Scientist: The target is a MutT/Nudix protein from the unclassified Parcubacteria group.

Target sequence: MKPGIDHIGVAVCALILNENKEIFLAKRSQNCRNGKGYWEAPGGKVEFGERLADAIKREIYEEHGVEIEILKQFPAMDHIVPEEQQHWVTTAFVVGIEGEQAPKIMESDKCDAVGFFALDNLPQPLASITKIDIDYFIKQRSLQD

Starting minibinder: SEPLTPAEQAQFDIMFPLLLAVIKKNKDNDDDHAIWTEFKNAFYDEMYDKSPLSLEQNIRVLKAYRVKFDRIMAERRQ

Backbone model:
């Protein structure tokens, strides 16, 4: 059974902050079946028996080779893509990198580029779910003023 | 396990009543993970634009809070 296709899938992603309040984004490889060349917040599906926090820590370590500290967990969001017949429940985490680690590409067949970007200068094209998460992040900061 | 700097300790002390309030609110909740998550969200919301500390310093404060949280929760179960 394929999560998000045969049944509702559960996925997590990370808004990884640096000291300049920039966020980490990864560019999907041209070799990917979907979303070729799109920039996205890194993440992946939650595995059976896995807490959401453990899933995001595992995914970031596997994809970018860094340990993270979770600072905030966003509310769960619906991610429904009718044209692809996909349905996901997603949540994003605001995280920091532990220590003086630099994230890197660990899965070069899936990821063409990475970087930290200012919230007012995001790369294009940007994945739709990543834009939703970033917009929520920006809105929450504004409401706390 | 390095000691907090004076600035980090000041921030720890300011936010300590919040930790106690979250724990007290959850006196009948056995899910320590959920309680800790609630505190982290509140800590982040209070700290993001108001803290004079760097991100790395705030992470150090949060780690010190985890140690205190675990100790309080262990004592509560006795």
């Amino acid at each position: 059974m394929k999560p998000g296709i045969d049944h509702i899938g559960v996925a997590v992603c990370a808004l990884i902050l640096n000291e300049n309040k920039e966020i980490f984004l990864a560019k999907r490889s041209q070799n990917c079946r979907n979303g070729k060349g799109y920039w996205e917040a890194p993440g992946g599906k939650v595995e059976f028996g896995e807490r959401l926090a453990d899933a995001i820590k595992r995914e970031i370590y596997e994809e970018h080779g860094v340990e993270i500290e979770i600072l905030k967990q966003f509310p769960a969001m619906d991610h429904i893509v009718p044209e692809e017949q996909q349905h996901w429940v997603t949540t994003a985490f605001v995280v920091g990198i532990e220590g003086e680690q630099a994230p890197k590409i660990m899965e070069s067949d899936k990821c063409d580029a990475v970087g930290f970007f200012a919230l007012d200068n995001l790369p294009q094209p940007l994945a739709s779910i990543t834009k939703i998460d970033i917009d929520y992040f920006i809105k929450q900061r504004s409401l706390q003023d | 396990s390095e000691p907090l700097t004076p600035a980090e300790q000041a921030q720890f002390d300011i936010m300590f009543p919040l930790l106690l309030a979250v724990i007290k609110k959850n006196k009948d909740n056995d899910d320590d993970h959920a309680i800790w998550t609630e505190f982290k969200n509140a800590f982040y919301d209070e700290m993001y634009d108001k803290s004079p500390l760097s991100l790395e310093q705030n992470i150090r404060v949060l780690k010190a809070y985890r140690v205190k949280f675990d100790r309080i929760m262990a004592e509560r179960r006795q």

Colleague: Every structure and binding outcome here is computed, and none has been measured.

Scientist: Would H33N with I59M be a step backward for this binder?

Colleague: Yes, predicted binding worsens. In the starting design, H33 on the binder's second helix rests against target R51, and I59 on its third helix against target E69 and G96. The variant has no reliable predicted pose, so I can't describe its contacts or say which mutation is responsible. The starting design remains the baseline.

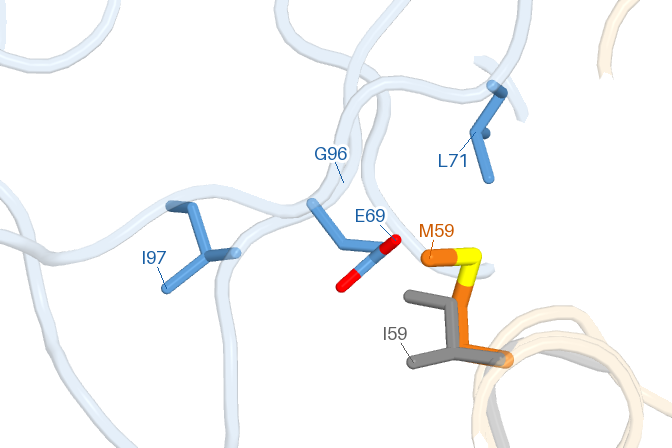
I59M, overlaid on the earlier pose near target E69, L71, G96 and I97, with the old side chain gray, the new one orange and target residues blue. Each close-up shows one of several predicted models, with close polar atoms joined by dashes; a bond that most other predictions lack is treated as absent in the text.

Scientist: Would E56R, on the third helix, help or hurt the interaction with the target?

Colleague: It is predicted to help. The binder's E56 hydrogen-bonds through its backbone to target E19, but also brings its negative charge close to that glutamate. Arginine keeps the backbone bond and removes the repulsion, which probably explains the gain. E56R joins the baseline.

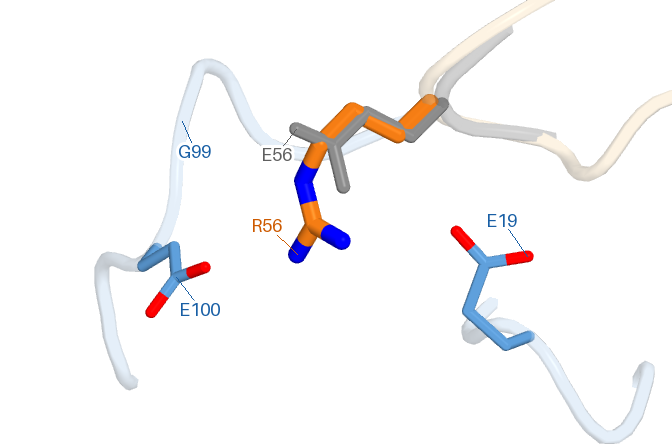
E56R beside target E19, G99 and E100.

Scientist: Does N41Y compromise recognition of the target?

Colleague: No, predicted recognition is essentially unaffected. On the second helix, N41 lies against target K72 and hydrogen-bonds to the backbone of Q73. Tyrosine trades that bond for broader contact along L71, K72 and Q73. Binder K40 and K63 gain salt bridges to target E69, while H33 loses touch with target R51, and L55 with target N18. The gains and losses seem to cancel, and N41 stays.

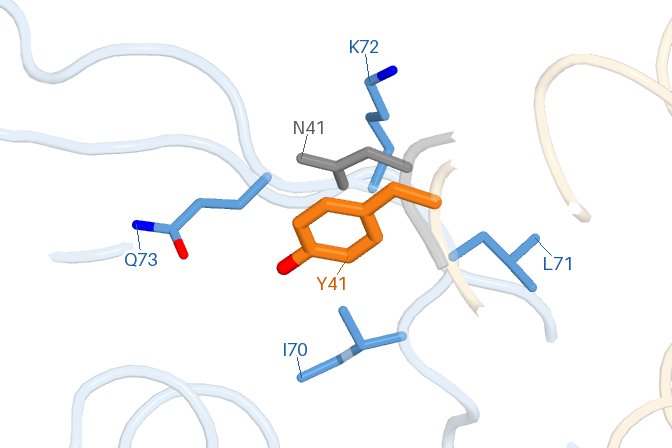
N41Y along target I70, L71, K72 and Q73.

Scientist: Would swapping the baseline for the D45W variant improve our hit?

Colleague: No, it's a predicted setback. D45, on the second helix, forms a salt bridge with target K72. With tryptophan, the binder's placement becomes uncertain. A large, uncharged ring cannot pair with lysine as aspartate does, so lost charge, added bulk or both could be the cause. We keep D45.

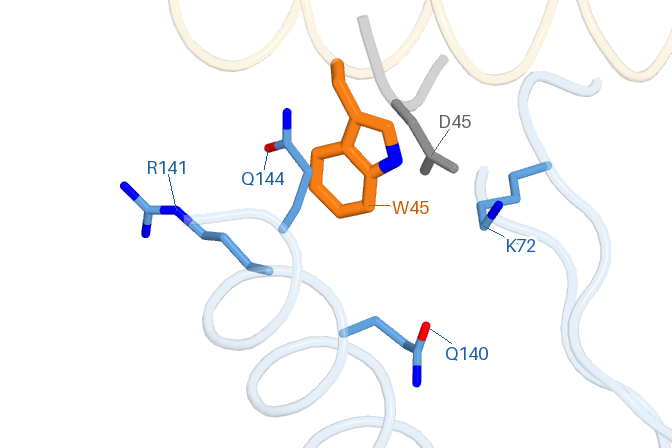
D45W near target K72, Q140, R141 and Q144.

Scientist: What verdict would you give H33I?

Colleague: Unfavourable, as computed binding goes down. The binder's histidine sits against target R51, whereas isoleucine only grazes it. A flat ring may suit the arginine better than a branched aliphatic group does, though N41Y lost this contact at no net cost, so that may be only part of the reason. H33 stays.

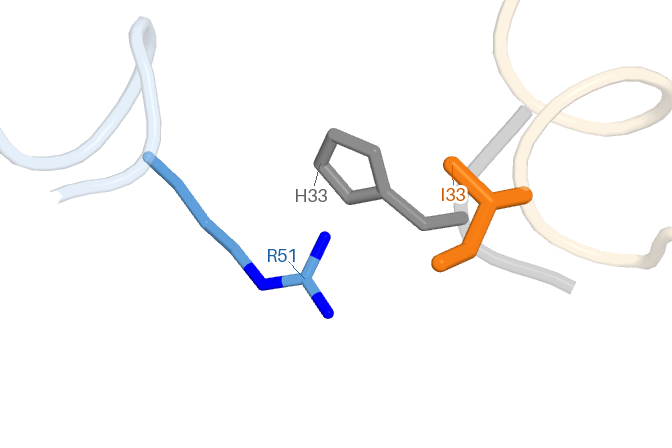
H33I next to target R51.

Scientist: Would S54H be a step backward?

Colleague: Yes, predicted binding worsens sharply. S54 is in the loop leading into the binder's third helix and only brushes target E19. The histidine variant has no dependable pose. So faint a contact doesn't explain the loss, but a small serine may help shape the start of the helix, where L55 and R56 meet the target. Serine is retained.

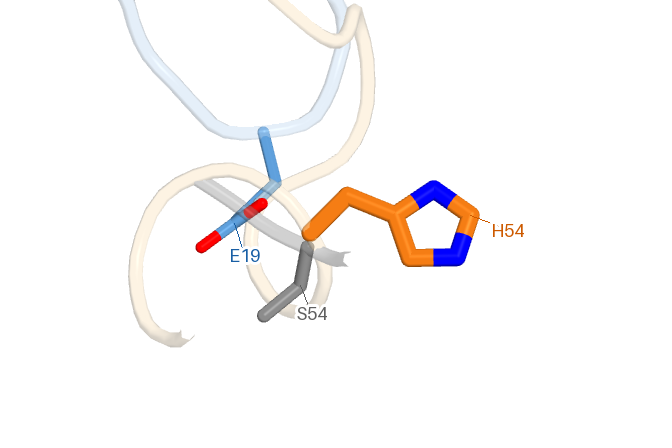
S54H, overlaid on the earlier pose beside target E19.

Scientist: Would Y48W together with L55R help or hurt?

Colleague: Neither, really, in the predictions. Y48, on the second helix, contacts target K21, F137 and R141, with a backbone hydrogen bond to K21, while tryptophan contacts L17 instead. On the third helix, arginine gives up L55's packing against target L17 and N18 but keeps its backbone bond to E19. Elsewhere, binder T37 gains contact with target Q73, and K40 a salt bridge to target E69, which may offset the losses. Neither mutation is carried forward.

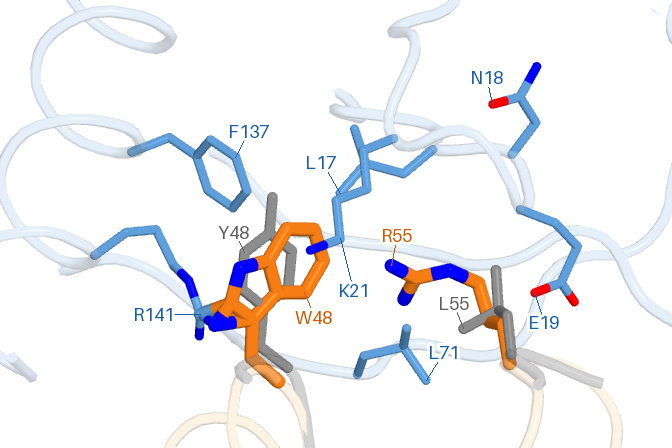
Y48W and L55R among target L17, N18, E19, K21, L71, F137 and R141.

Scientist: Does L55H compromise recognition?

Colleague: Yes, predicted recognition is badly compromised. The binder's leucine nestles against target L17 and N18, with its backbone bonded to E19, and with histidine no trustworthy pose emerges. Polarity alone is an unlikely reason, since arginine was tolerated here alongside Y48W. A rigid ring may simply fit less well than a flexible chain. L55 stays.

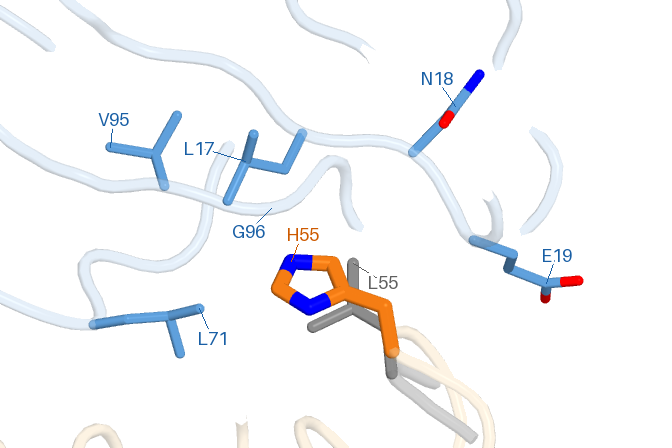
L55H near target L17, N18, E19, L71, V95 and G96.

Scientist: Would swapping the baseline for the Y44R and D45S variant improve our hit?

Colleague: No, it's a large predicted setback. On the second helix, Y44 covers target L71, K72 and V94, and D45 pairs with K72. The variant can't be placed with confidence. It puts a positive charge by a largely hydrophobic patch and removes the acid that complements K72, and either could be costly. The baseline is unchanged.

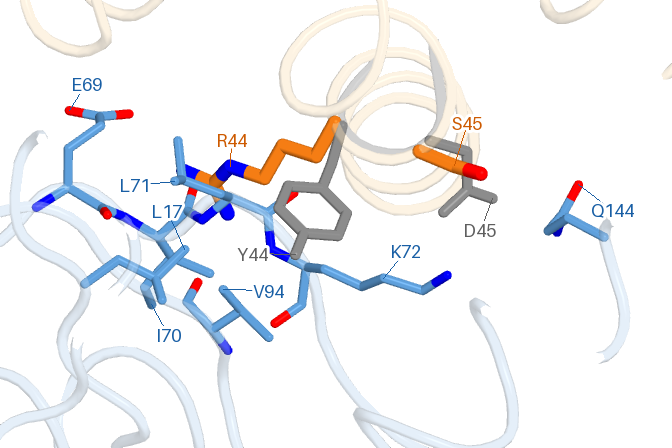
Y44R and D45S, overlaid on the earlier pose near target L17, E69, I70, L71, K72, V94 and Q144.

Scientist: What verdict would you give K40S with K50R, both on the second helix?

Colleague: Very favourable, with predicted binding going up a lot. K40 hydrogen-bonds to the backbone of target I70, whereas serine only lightly touches L71. Position 50 makes no consistent target contact as either lysine or arginine. Elsewhere, binder T37 gains contact with target Q73, and L62 with target L71. A shorter side chain at 40 might let the helices settle closer, but the mutations came together, so neither can take the credit. Both enter the baseline.

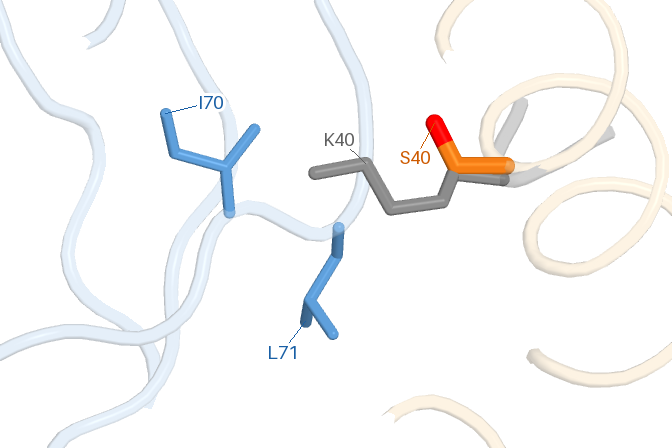
K40S beside target I70 and L71.

Scientist: Would D49Y with K63Y be a step backward?

Colleague: Yes, a big one in the predictions. D49, on the second helix, forms a salt bridge with target K21, although it also sits near the like-charged D145. K63, on the third, lies against target E69 and pairs with E98. The variant's pose is unreliable. Tyrosines can't replace these charge pairs, which is a plausible cause, but their separate effects are unknown. Both mutations are dropped.

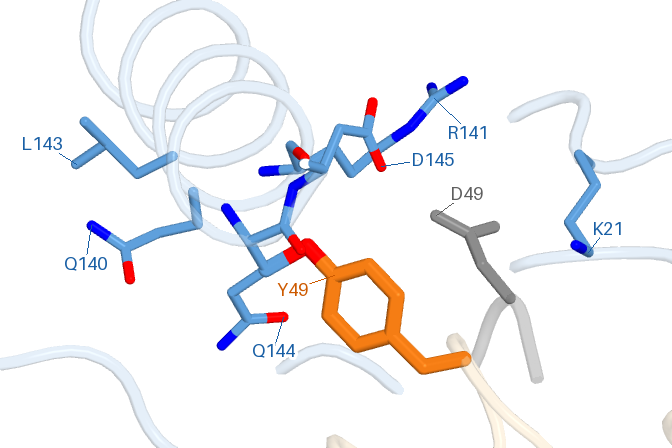
D49Y near target K21, Q140, R141, L143, Q144 and D145.

Scientist: Would L55F with I59V help or hurt?

Colleague: They are predicted to hurt considerably. Phenylalanine at binder position 55 keeps the target L17 contact and the backbone bond to E19, loses N18, and spreads onto E19, L71 and G96. Valine at 59 still reaches target E69 but lacks isoleucine's contact with G96. Wider contact is evidently no guarantee of a better fit. The ring may crowd the site or the valine may be too short, and this trial can't distinguish the two. L55 and I59 remain.

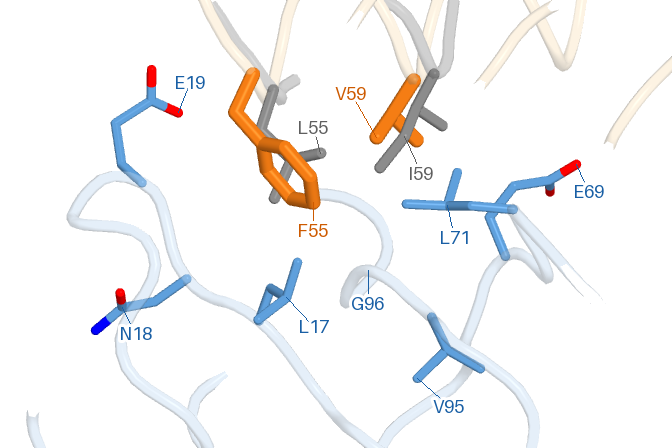
L55F and I59V among target L17, N18, E19, E69, L71, V95 and G96.

Scientist: Does S40I with L62D compromise recognition?

Colleague: Yes, severely, according to the prediction. Both binder positions face target L71, with S40 just brushing it and L62 pressing against it from the third helix. No convincing pose is found for the variant. Aspartate would put a negative charge by that leucine and near target E69, while isoleucine adds bulk at 40. Either might disrupt the fit, and neither is kept.

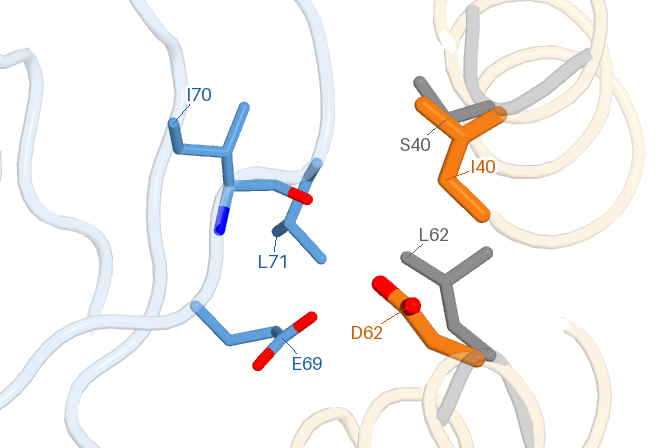
S40I and L62D, overlaid on the earlier pose near target E69, I70 and L71.

Scientist: Would swapping the baseline for the N41W variant improve our hit?

Colleague: No, the predicted setback is large. The binder's asparagine contacts target K72 and bonds to the Q73 backbone, while the tryptophan variant has no settled pose. Tyrosine lost that bond without a net penalty on an earlier baseline, so the bond alone is unlikely to explain this. The larger double ring may be too much for the space. N41 stays.

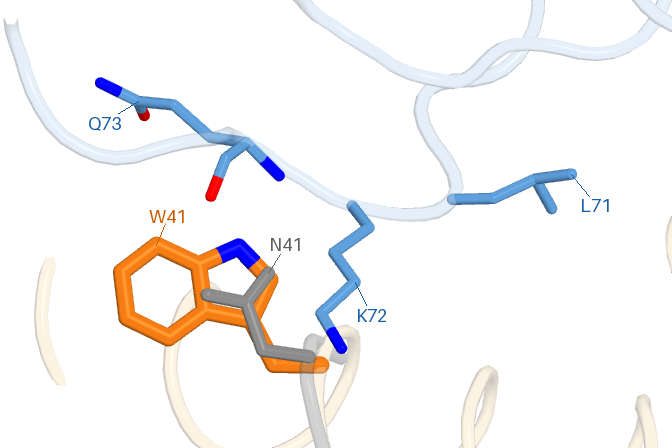
N41W beside target L71, K72 and Q73.

Scientist: What verdict would you give K63F?

Colleague: Strongly unfavourable, with predicted binding falling steeply. The binder's lysine runs along target E69 and forms a salt bridge with E98. Phenylalanine makes no lasting contact with the target, and a nonpolar ring presumably has little to offer these glutamates. We keep the lysine.

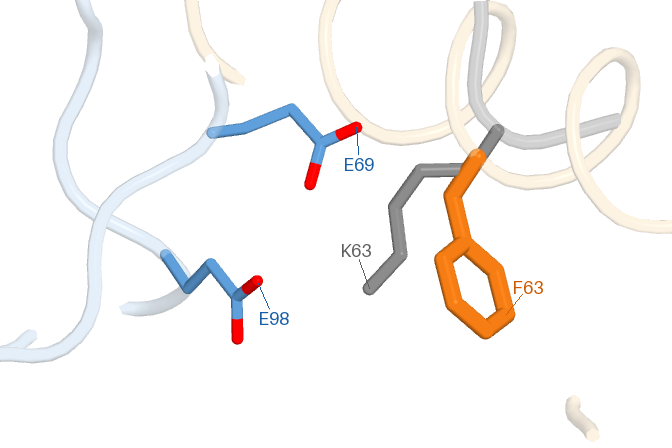
K63F near target E69 and E98.

Scientist: Would K63A be a step backward?

Colleague: Yes, predicted binding worsens, though less than with phenylalanine. Alanine also loses the contacts with target E69 and E98. Since both a small and a large nonpolar residue do worse, the lysine's charge and reach probably matter, and the ring may carry an extra cost. K63 remains in the baseline.

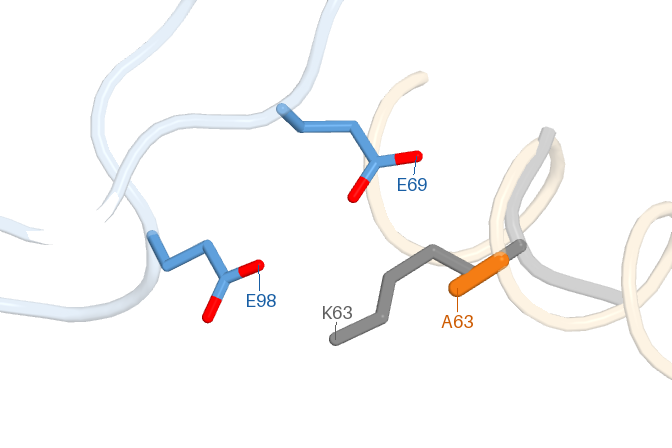
K63A near target E69 and E98.

Scientist: Would Y44F help or hurt?

Colleague: It helps, in the predictions. Phenylalanine keeps the tyrosine's contacts with target L71, K72 and V94, and adds L17 and F137. Next door, binder D45 loses a hydrogen bond to target Q144 but gains a salt bridge to R141. Removing the hydroxyl probably lets the ring sit more comfortably in this hydrophobic patch. Y44F joins the baseline.

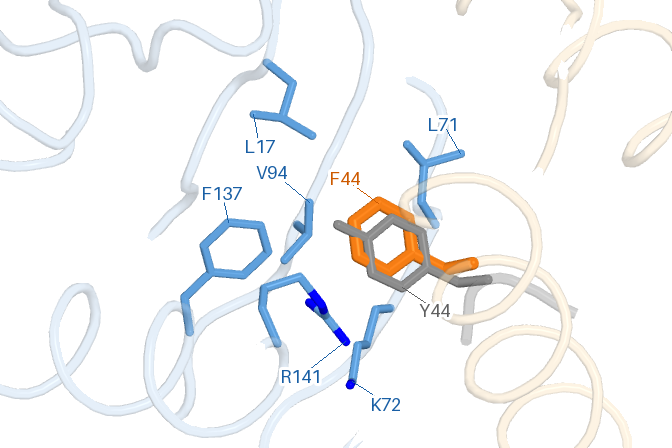
Y44F among target L17, L71, K72, V94, F137 and R141.

Scientist: Does H33Y with L62R compromise recognition?

Colleague: No, computed recognition is about the same. In this baseline, binder H33 only skims target R51, A53 and Q73, and tyrosine makes a hydrogen bond to Q73. Arginine at 62 keeps leucine's contact with target L71, and adds a salt bridge to E69 and a hydrogen bond to the I70 backbone. However, binder T37 loses target Q73, and I59 loses target G96. The new polar bonds seem merely to balance the lost packing, so the baseline stands.

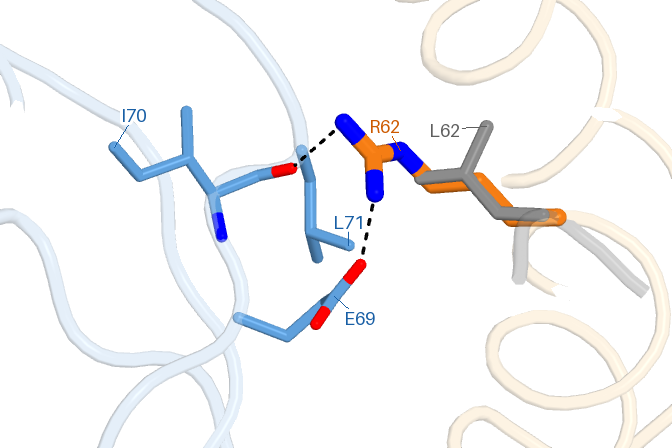
L62R beside target E69, I70 and L71.

Scientist: Would swapping the baseline for the Y48K variant improve our hit?

Colleague: No, it's a major predicted setback. The binder's tyrosine lies against target L17, K21, F137 and R141, with a backbone bond to K21. Lysine abandons these for contact and a hydrogen bond with Q144. Binder S40 also loses a hydrogen bond to the target's L71 backbone, and D45 loses its pairing with R141 and its packing against Q144. This partly hydrophobic, positively charged site appears to suit a ring better than another positive charge. Y48 stays.

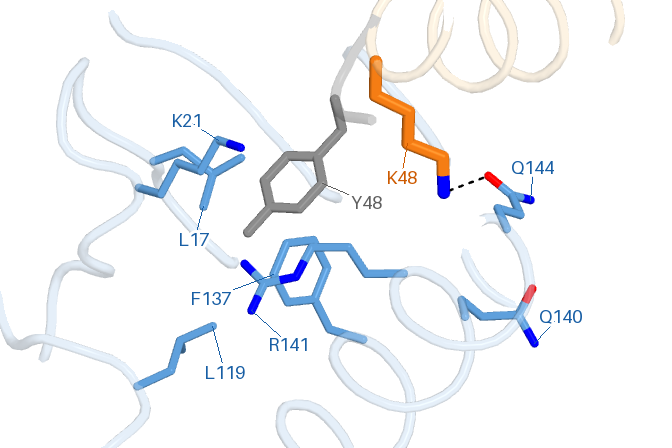
Y48K near target L17, K21, L119, F137, Q140, R141 and Q144.

Scientist: Which design is best overall?

Colleague: The one carrying K40S, Y44F, K50R and E56R. It ranks far above the start in predicted binding, and its interface is modelled with confidence.

Final sequence: SEPLTPAEQAQFDIMFPLLLAVIKKNKDNDDDHAIWTEFSNAFFDEMYDRSPLSLRQNIRVLKAYRVKFDRIMAERRQ

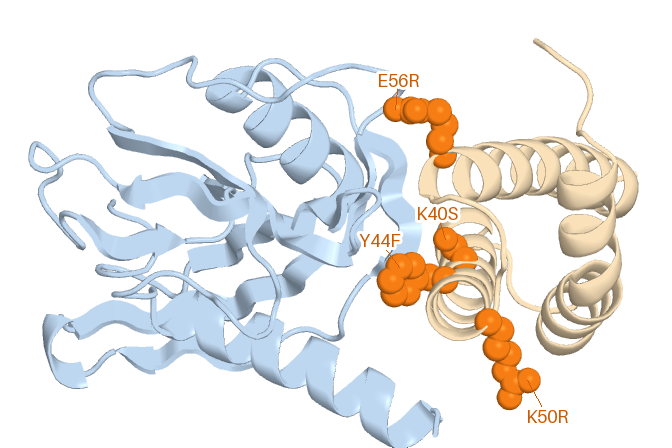
The final complex, with the target pale blue, the binder pale orange and side chains that differ from the start as orange spheres.

Scientist: So what does this target want from a binder?

Colleague: The predictions favor a hydrophobic centre supplied by the second and third helices. That means phenylalanine at binder position 44 against target L17, L71, V94 and F137, and an aromatic ring at 48 by target F137 and R141. Aliphatic L55, I59 and L62 cover target L17, G96 and L71, respectively. Small polar residues suit the target's strand, with binder S40 and N41 bonding to the backbones of L71 and Q73, and T37 resting against Q73.

Around that centre, they favor complementary charges. Binder D45 pairs with target K72 and R141, and D49 with R141, while R56 and K63 face the acidic side formed by target E19, E69, E98 and E100. R50 is retained, though its own contribution is unknown.

They disfavor an acid at binder position 56, nonpolar replacements for K63, lysine at 48, isoleucine at 33, tryptophan at 41 or 45, and histidine at 54 or 55. Extra contacts are not enough in themselves, especially when they come at the expense of existing packing.